The starting design is a 115-residue nanobody that rests all three CDR loops against the helices and connecting loops of its target, an HTH gntR-type domain-containing protein. Every structure and binding effect described here is computed, not measured.

Target sequence: MVIQMVTWNDTQPIFIQIRQRIIDLILSGGVDGENPLPSVRQISAELAVNPLTVSKSYQSLVELGVVEKRRGLGMFLSKDARIILLKHERNKFLNEDWPRIHSQIKSLDLDLKDLLQGSLKNAPTKNGPSKKTSKNGKTSK

Starting nanobody: QLQLVESGGGLVQAGGSMRLSCAASRNIQLILMGWHRQAPGKQRELVAKIEIIRIDYADSVKGRFTISRDNTKNTVYLQMNSLKVEDTAVYYCAAYDWLLRRDYWGQGTQVTVSS

Folding the sequences together gives this model.
Amino acid sequence: MVIQMVTWNDTQPIFIQIRQRIIDLILSGGVDGENPLPSVRQISAELAVNPLTVSKSYQSLVELGVVEKRRGLGMFLSKDARIILLKHERNKFLNEDWPRIHSQIKSLDLDLKDLLQGSLKNAPTKNGPSKKTSKNGKTSK
Amino acid sequence: QLQLVESGGGLVQAGGSMRLSCAASRNIQLILMGWHRQAPGKQRELVAKIEIIRIDYADSVKGRFTISRDNTKNTVYLQMNSLKVEDTAVYYCAAYDWLLRRDYWGQGTQVTVSS
């Protein structure tokens, strides 16, 4: 069996980082409300982290009303989970992330209009749109 | 880490059927799996994906292709029916481990649809 290794961000608790990965899975549509979410044990084994850390991640989502524990059946998405979560994540972005990014854009003398048009991906020469496939070529992400 | 090996490609006449297989080197129960294809001179495109629960298809293959997985065999399948010449491409198995945030790709298998 190959041990999976994760590089954690030192500036955030591990349970917050696990929570964000669960949030990303929920918002991408990778799960639905009909089936249980991945168990604490499954996630703990995959990440090689303490089950209590994973439990803490899930508990924070229960407190948000996004996840509910059904005794003997596991963890499930709440009925309005995606609506609640999207609102929470949108508010976090608008109130925390965007102000920081906007301040950074000003500090670096970047033009917001150019950023929205994607011209920085092509370099400063603003001829724009040659983007999605050109980075690595091969792996096409 | 995670190795993916595709099989089942080859030559088939238009209107025919073909089944691709992707064997994974370990358990894929928590892994998001998919098939991509790349025709000559074109960009790689998503064909089908099978997440933990949800399945999605590209519009060009809906109703003709079916993705499935067998977690006990660590294998993902792509059943391709009513094949068209436009389906000619190298087909790649892809995996995304959402917990590790890592992508894995197979080497690809050639599918050629003759008219």
């Amino acid at each position: 069996m190959v041990i999976q290794m994760v590089t954690w961000n030192d500036t955030q608790p591990i349970f917050i980082q696990i929570r964000q990965r669960i949030i990303d899975l929920i918002l991408s549509g990778g799960v639905d409300g009909e089936n249980p979410l991945p168990s604490v044990r499954q996630i703990s084994a995959e990440l090689a982290v303490n089950p209590l850390t994973v439990s803490k991640s899930y508990q924070s989502l229960v407190e948000l009303g996004v996840v509910e524990k059904r005794r003997g059946l596991g963890m499930f998405l709440s009925k309005d989970a995606r609506i609640i979560l999207l609102k929470h994540e949108r508010n976090k972005f608008l109130n925390e992330d965007w102000p920081r990014i906007h301040s950074q854009i000003k500090s670096l003398d970047l033009d917001l209009k150019d950023l929205l048009q994607g011209s920085l991906k092509n370099a400063p020469t603003k001829n724009g749109p040659s983007k999605k496939t050109s980075k690595n070529g091969k792996t096409s992400k | 880490q995670l190795q993916l090996v595709e099989s089942g490609g080859g030559l088939v006449q238009a209107g025919g059927s073909m089944r691709l297989s992707c064997a994974a080197s370990r358990n894929i129960q928590l892994i998001l799996m998919g098939w991509h294809r790349q025709a000559p001179g074109k960009q790689r495109e998503l064909v089908a994906k099978i997440e933990i629960i949800r399945i999605d298809y590209a519009d060009s293959v809906k109703g003709r292709f079916t993705i499935s997985r067998d977690n006990t065999k660590n294998t993902v399948y792509l059943q391709m029916n009513s094949l068209k010449v436009e389906d000619t491409a190298v087909y790649y198995c892809a995996a995304y481990d959402w917990l590790l945030r890592r992508d894995y790709w197979g080497q690809g298998t050639q599918v050629t649809v003759s008219s």

Residues are numbered sequentially along each chain, without an antibody numbering scheme. In CDR1, Arg26 forms a salt bridge with target Glu46, and Leu30 lies against target Pro38 and Gln42. CDR2 meets target Leu25 and the loop from Gly30 to Asn35. CDR3 spans two helical stretches, with Leu99 hydrogen bonding through its backbone to target Arg21 and Arg101 pairing with target Asp24.

The first variant carries L30Y, and its predicted effect on binding is favorable. Where leucine touched target Pro38 and Gln42, tyrosine lies against Leu37 and Pro38 and hydrogen bonds to the backbone of Pro36 and Leu37. A ring tipped with a hydroxyl plausibly suits a loop that offers both nonpolar surface and exposed backbone. The binder shifts, and its Trp98 trades target Arg21, Ile22 and Pro38 for Asp24 and Ser28. This variant becomes the incumbent, the best design so far and the base for further edits.

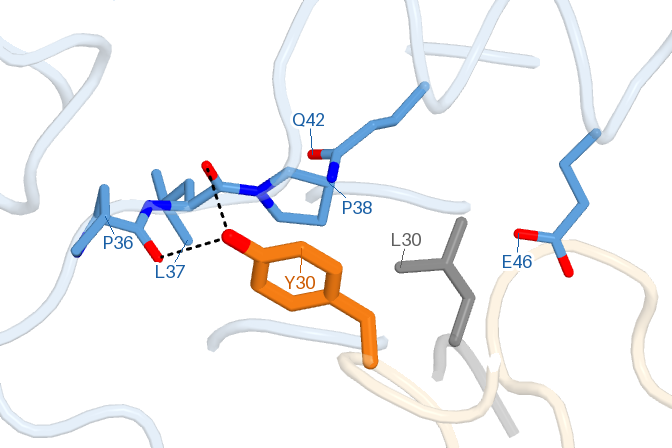
L30Y beside target Pro36, Leu37 and Pro38, with the old side chain gray, the new one orange and target residues blue. These views use one predicted model apiece and draw its polar contacts as dashes; the text follows the consensus of the predictions, so the two can differ.

For the W98H variant, the predicted affinity improves. Tryptophan at this CDR3 position touched target Asp24, Leu25 and Ser28. Histidine keeps Leu25 and hydrogen bonds to Ser28, as binder Glu51 now does too. A smaller, more polar ring may be a closer match for this partly polar patch. W98H joins the incumbent.

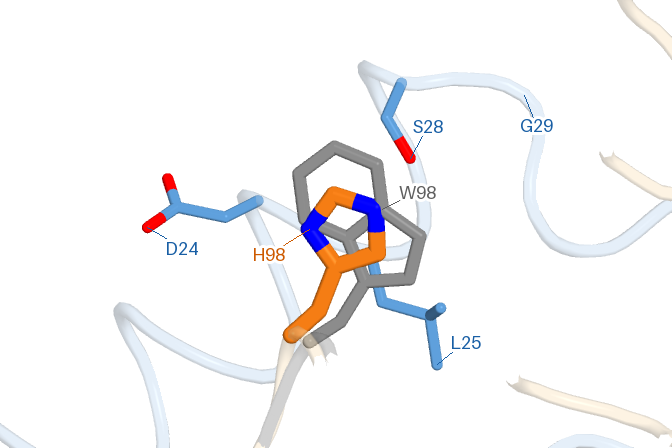
W98H with target Asp24, Leu25, Ser28 and Gly29.

When you put Y30L into the binder, modelled affinity falls sharply. Restoring leucine removes the hydroxyl that bonded to the target backbone and the ring that lay against target Val31, Leu37 and Pro38. No reliable pose emerges, which suggests that the incumbent depends on this anchor. Tyr30 stays.

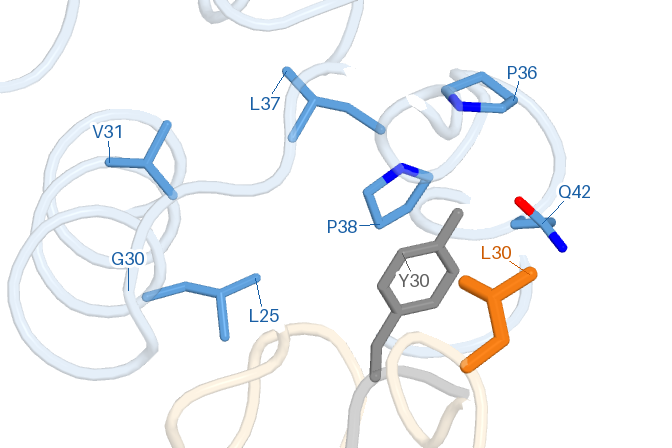
Y30L with target Val31, Pro36, Leu37 and Pro38.

The short version for L100V+R102P: likely much worse binding. In the incumbent's CDR3, Leu100 touches target Glu46 and Leu47, and Arg102 touches target Gln4. Valine has less reach and proline restricts the backbone, but the variant cannot be placed with confidence, and neither edit can be blamed alone. Both are dropped.

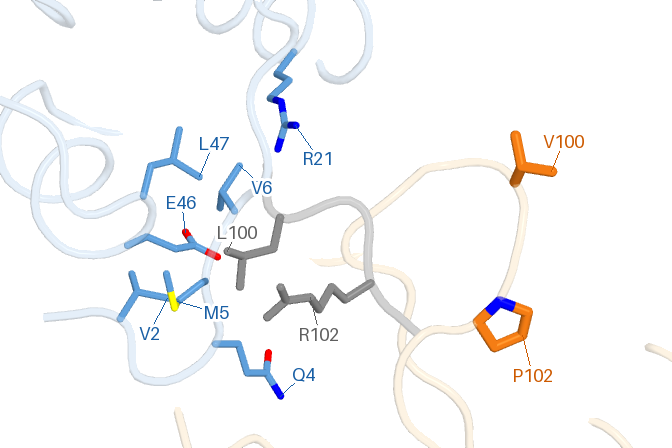
L100V+R102P laid onto the earlier design's pose, near target Gln4, Glu46 and Leu47.

If the binder is given L100Y+R102E, it will likely bind the target far worse. Tyrosine could crowd the spot beside target Glu46 and Leu47, while glutamate reverses the charge next to target Gln4. Without a dependable pose, these remain guesses about a joint effect. The incumbent stands.

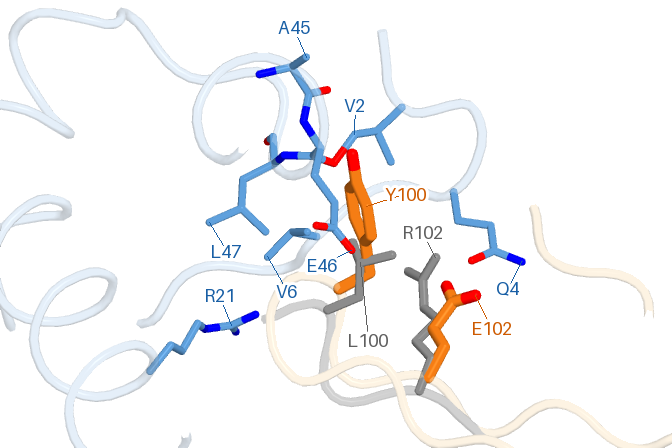
L100Y+R102E laid onto the earlier design's pose, near target Gln4, Ala45, Glu46 and Leu47.

Next comes R101P, whose computed binding is weaker than the incumbent's. Binder Arg101 sits close to the like charge of target Arg21, but it also leans on that residue and forms a salt bridge with target Asp24. Proline only grazes Arg21 and has no charge to offer Asp24. As the pose moves, binder Leu100 gains a backbone hydrogen bond to Arg21 and leaves target Glu46. The salt bridge may outweigh the repulsion, though proline's rigidity could also matter. Arg101 is kept.

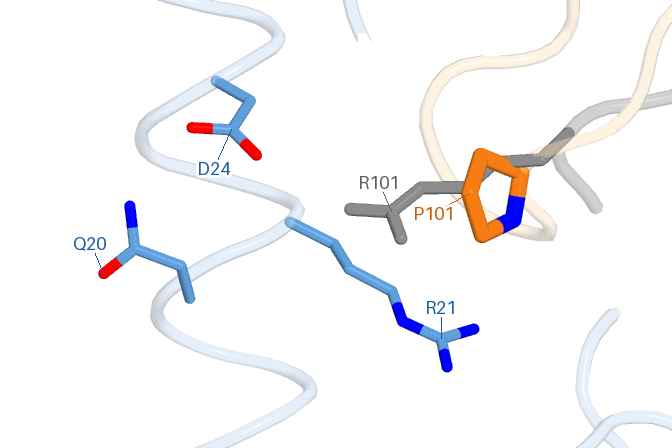
R101P with target Gln20, Arg21 and Asp24.

For Y30V+R102L, the predicted effect on binding is strongly unfavorable. Valine cannot reproduce the tyrosine's hydrogen bonds to target Pro36 and Leu37, and leucine replaces the arginine beside target Gln4. No trustworthy pose results. The resemblance to Y30L points toward position 30, although the paired edits leave that unproven. Neither is retained.

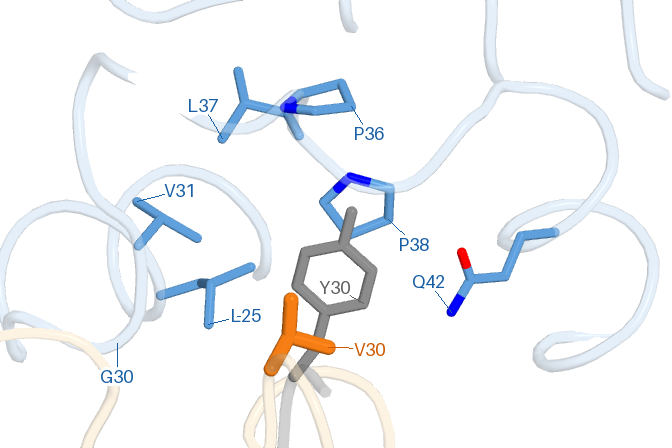
Y30V with target Val31, Pro36, Leu37 and Pro38.

With E51I+I52N, the modelled affinity improves. In CDR2, Ile51 covers target Ser28, Gly29 and Gly30 as glutamate did, without the hydrogen bond to Ser28. Asn52 keeps the old contacts with target Gly30 and Asp32 and adds a hydrogen bond to Asp32. The pose adjusts, and binder His98 gains target Asp24 while losing its own bond to Ser28. The benefit could come from no longer burying a charge, from offering a donor to an aspartate, or from both. The pair enters the incumbent.

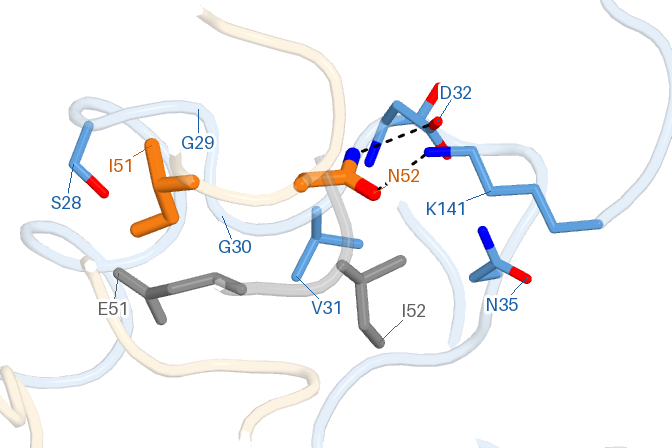
E51I+I52N with target Ser28, Gly29, Gly30 and Asp32.

When you introduce I51F+D97G, expected affinity drops steeply. Phenylalanine may be too bulky where Ile51 meets target Ser28, Gly29 and Gly30. Glycine removes a negative charge near target Glu46, which sounds helpful, but it could also loosen CDR3. The variant has no reliable pose to settle the matter, and both edits are set aside.

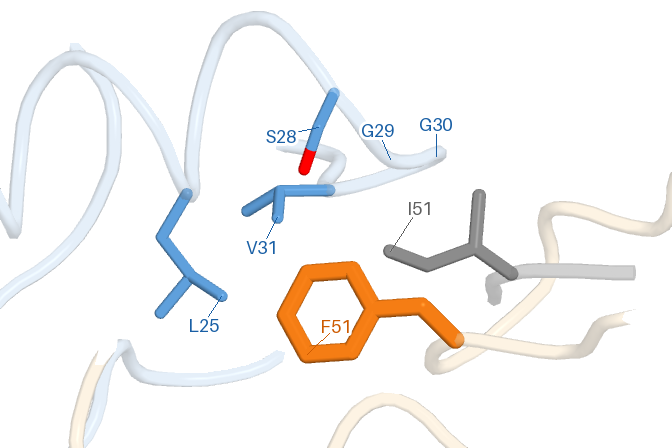
I51F with target Ser28, Gly29 and Gly30.

In brief, L32E likely leaves binding about the same. Neither leucine nor glutamate at this CDR1 position keeps a steady contact with the target. The pose moves, bringing binder Leu99 to target Ile22 and taking binder His98 off target Asp24, with no clear net effect. The incumbent keeps Leu32.

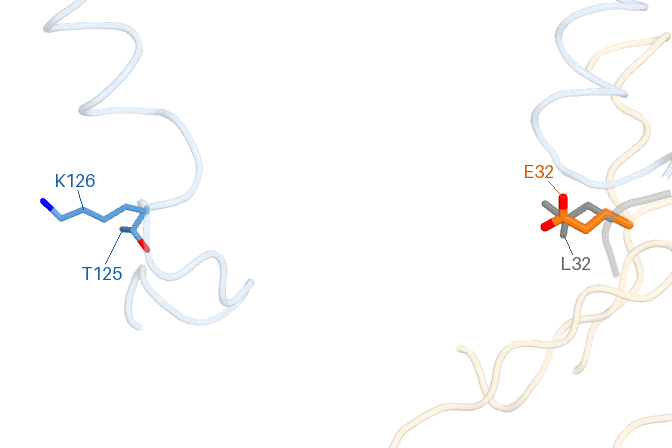
L32E with target Thr125 and Lys126.

Given N52H, the binder will likely bind much as before. Histidine preserves the contacts with target Gly30 and Asp32, including the hydrogen bond to Asp32, and also reaches target Asn35. The shared bond may matter more than the added surface. Asn52 remains.

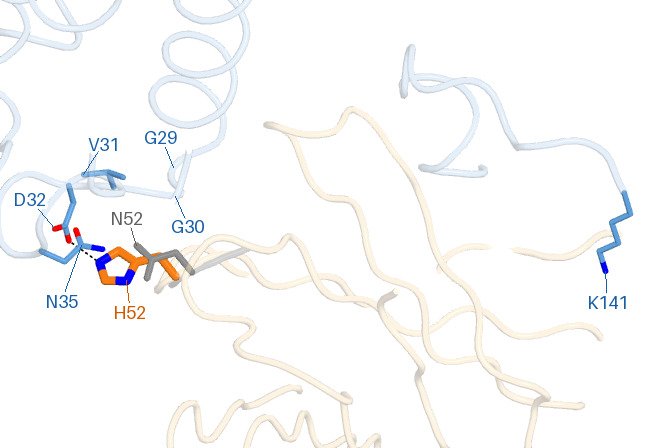
N52H with target Gly30, Asp32 and Asn35.

The Y30R variant is predicted to bind more weakly than the incumbent. Tyr30 now touches target Leu25, Val31, Leu37 and Pro38 and bonds to the backbone of Pro36. Arginine keeps only Leu25 of these and forms a salt bridge with target Glu46, while binder Leu99 and Leu100 lose contacts in the shifted pose. The new charge pair apparently cannot repay the lost fit against the loop, so tyrosine stays.

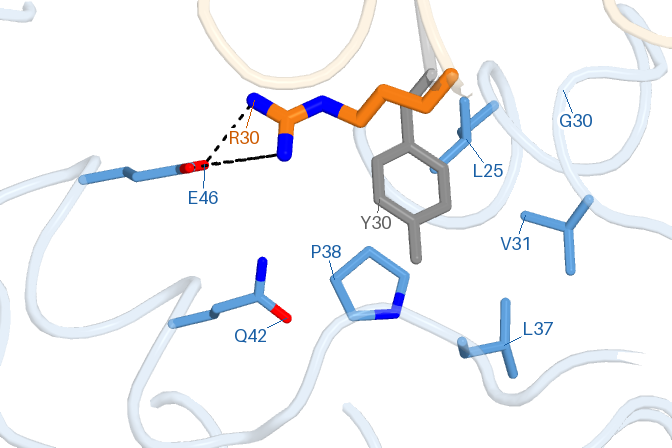
Y30R with target Leu25, Val31, Leu37, Pro38 and Glu46.

The computed effect of R102T on binding is roughly neutral. In the present incumbent, Arg102 hydrogen bonds to target Gln4 and the backbone of Met5, whereas threonine makes no lasting contact. The contacts do not explain why this costs so little; perhaps bonds to a loop near the chain's end are worth little. The edit is not carried forward.

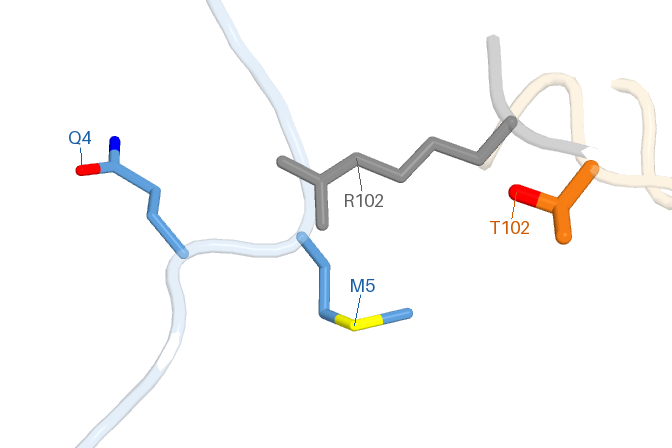
R102T with target Gln4 and Met5.

For the L99N variant, predicted affinity declines sharply. Binder Leu99 lies against target Arg21 and Glu46, with its backbone bonded to Arg21. Asparagine is similar in size but polar, and it yields no convincing pose. The position probably needs a nonpolar side chain against the carbon portions of those charged residues. Leu99 stays.

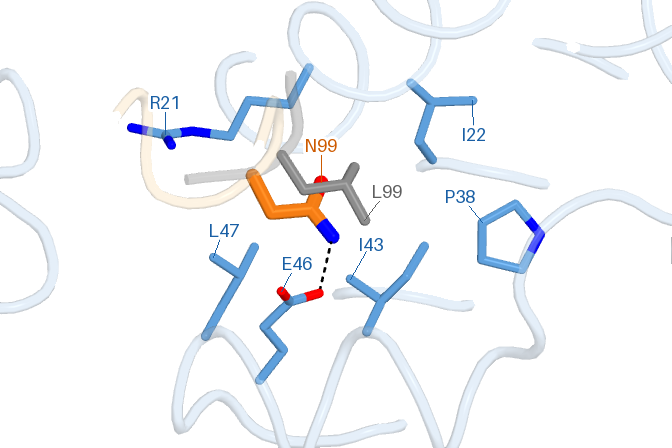
L99N with target Arg21, Ile22, Ile43 and Glu46.

When you put L99M into the binder, modelled affinity holds about level. Flexible, nonpolar methionine keeps leucine's contacts and extends to target Ile22, Leu25 and Ile43. The accompanying shift separates binder His98 from target Ser28 and binder Leu100 from target Leu47, which may cancel the gain. The incumbent is unchanged.

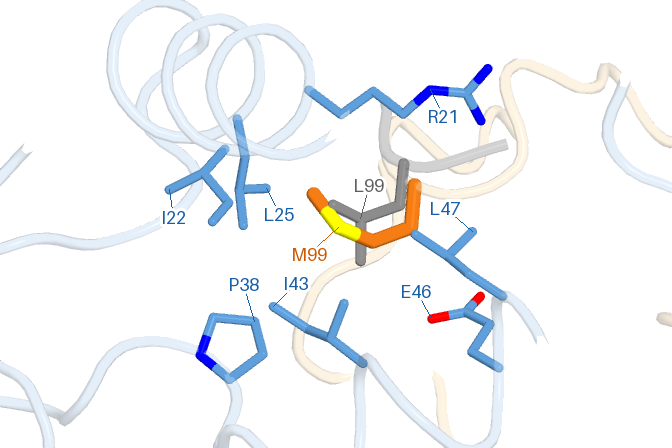
L99M with target Arg21, Ile22, Leu25, Ile43 and Glu46.

The verdict on L99W: likely far worse binding. Tryptophan retains the backbone bond to target Arg21, spreads over Ile22, Leu25, Pro38, Ile43 and Leu47, and hydrogen bonds to Glu46. The pose shifts and binder Leu100 loses Glu46, but the contacts alone do not account for so large a drop. The rigid ring may strain the fit, so touching more residues need not mean a better interface. Leucine is retained.

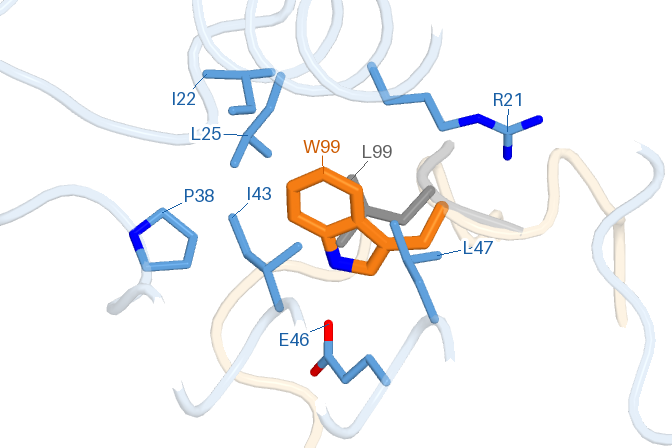
L99W with target Arg21, Ile22, Leu25, Pro38, Ile43, Glu46 and Leu47.

The best design overall carries L30Y+E51I+I52N+W98H. It is predicted to bind far better than the start, with a confidently modelled interface.

Final nanobody: QLQLVESGGGLVQAGGSMRLSCAASRNIQYILMGWHRQAPGKQRELVAKIINIRIDYADSVKGRFTISRDNTKNTVYLQMNSLKVEDTAVYYCAAYDHLLRRDYWGQGTQVTVSS

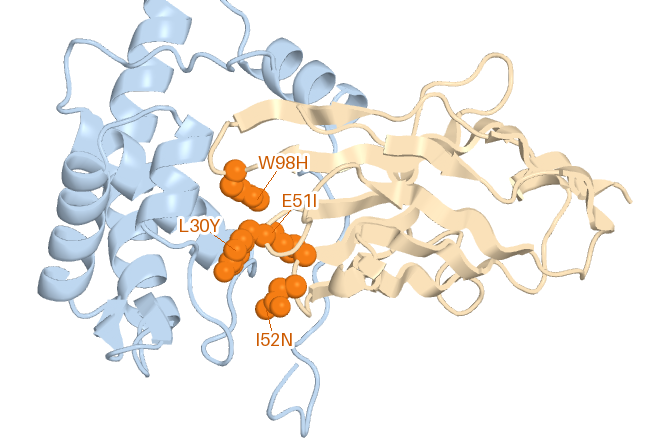
The final complex, with the target pale blue, the binder pale orange and side chains that differ from the start as orange spheres.

Against this target, the predictions favor a binder that holds both the loop and the neighboring helices. They prefer tyrosine at binder position 30, covering target Leu25, Val31, Leu37 and Pro38 while bonding to the backbone. In CDR2 they favor nonpolar Ile51 together with a donor for target Asp32 at position 52, either asparagine or histidine. In CDR3 they favor compact His98 beside target Ser28, a medium nonpolar side chain such as leucine or methionine at 99, and Arg101 paired with target Asp24.

Binder positions 32 and 102 each tolerate the single edit tried there. The predictions discourage leucine or arginine at 30, asparagine or tryptophan at 99, and proline at 101. They also disfavor L100V+R102P, L100Y+R102E, Y30V+R102L and I51F+D97G, so keeping binder Asp97 and Leu100 is prudent, although neither is tested alone.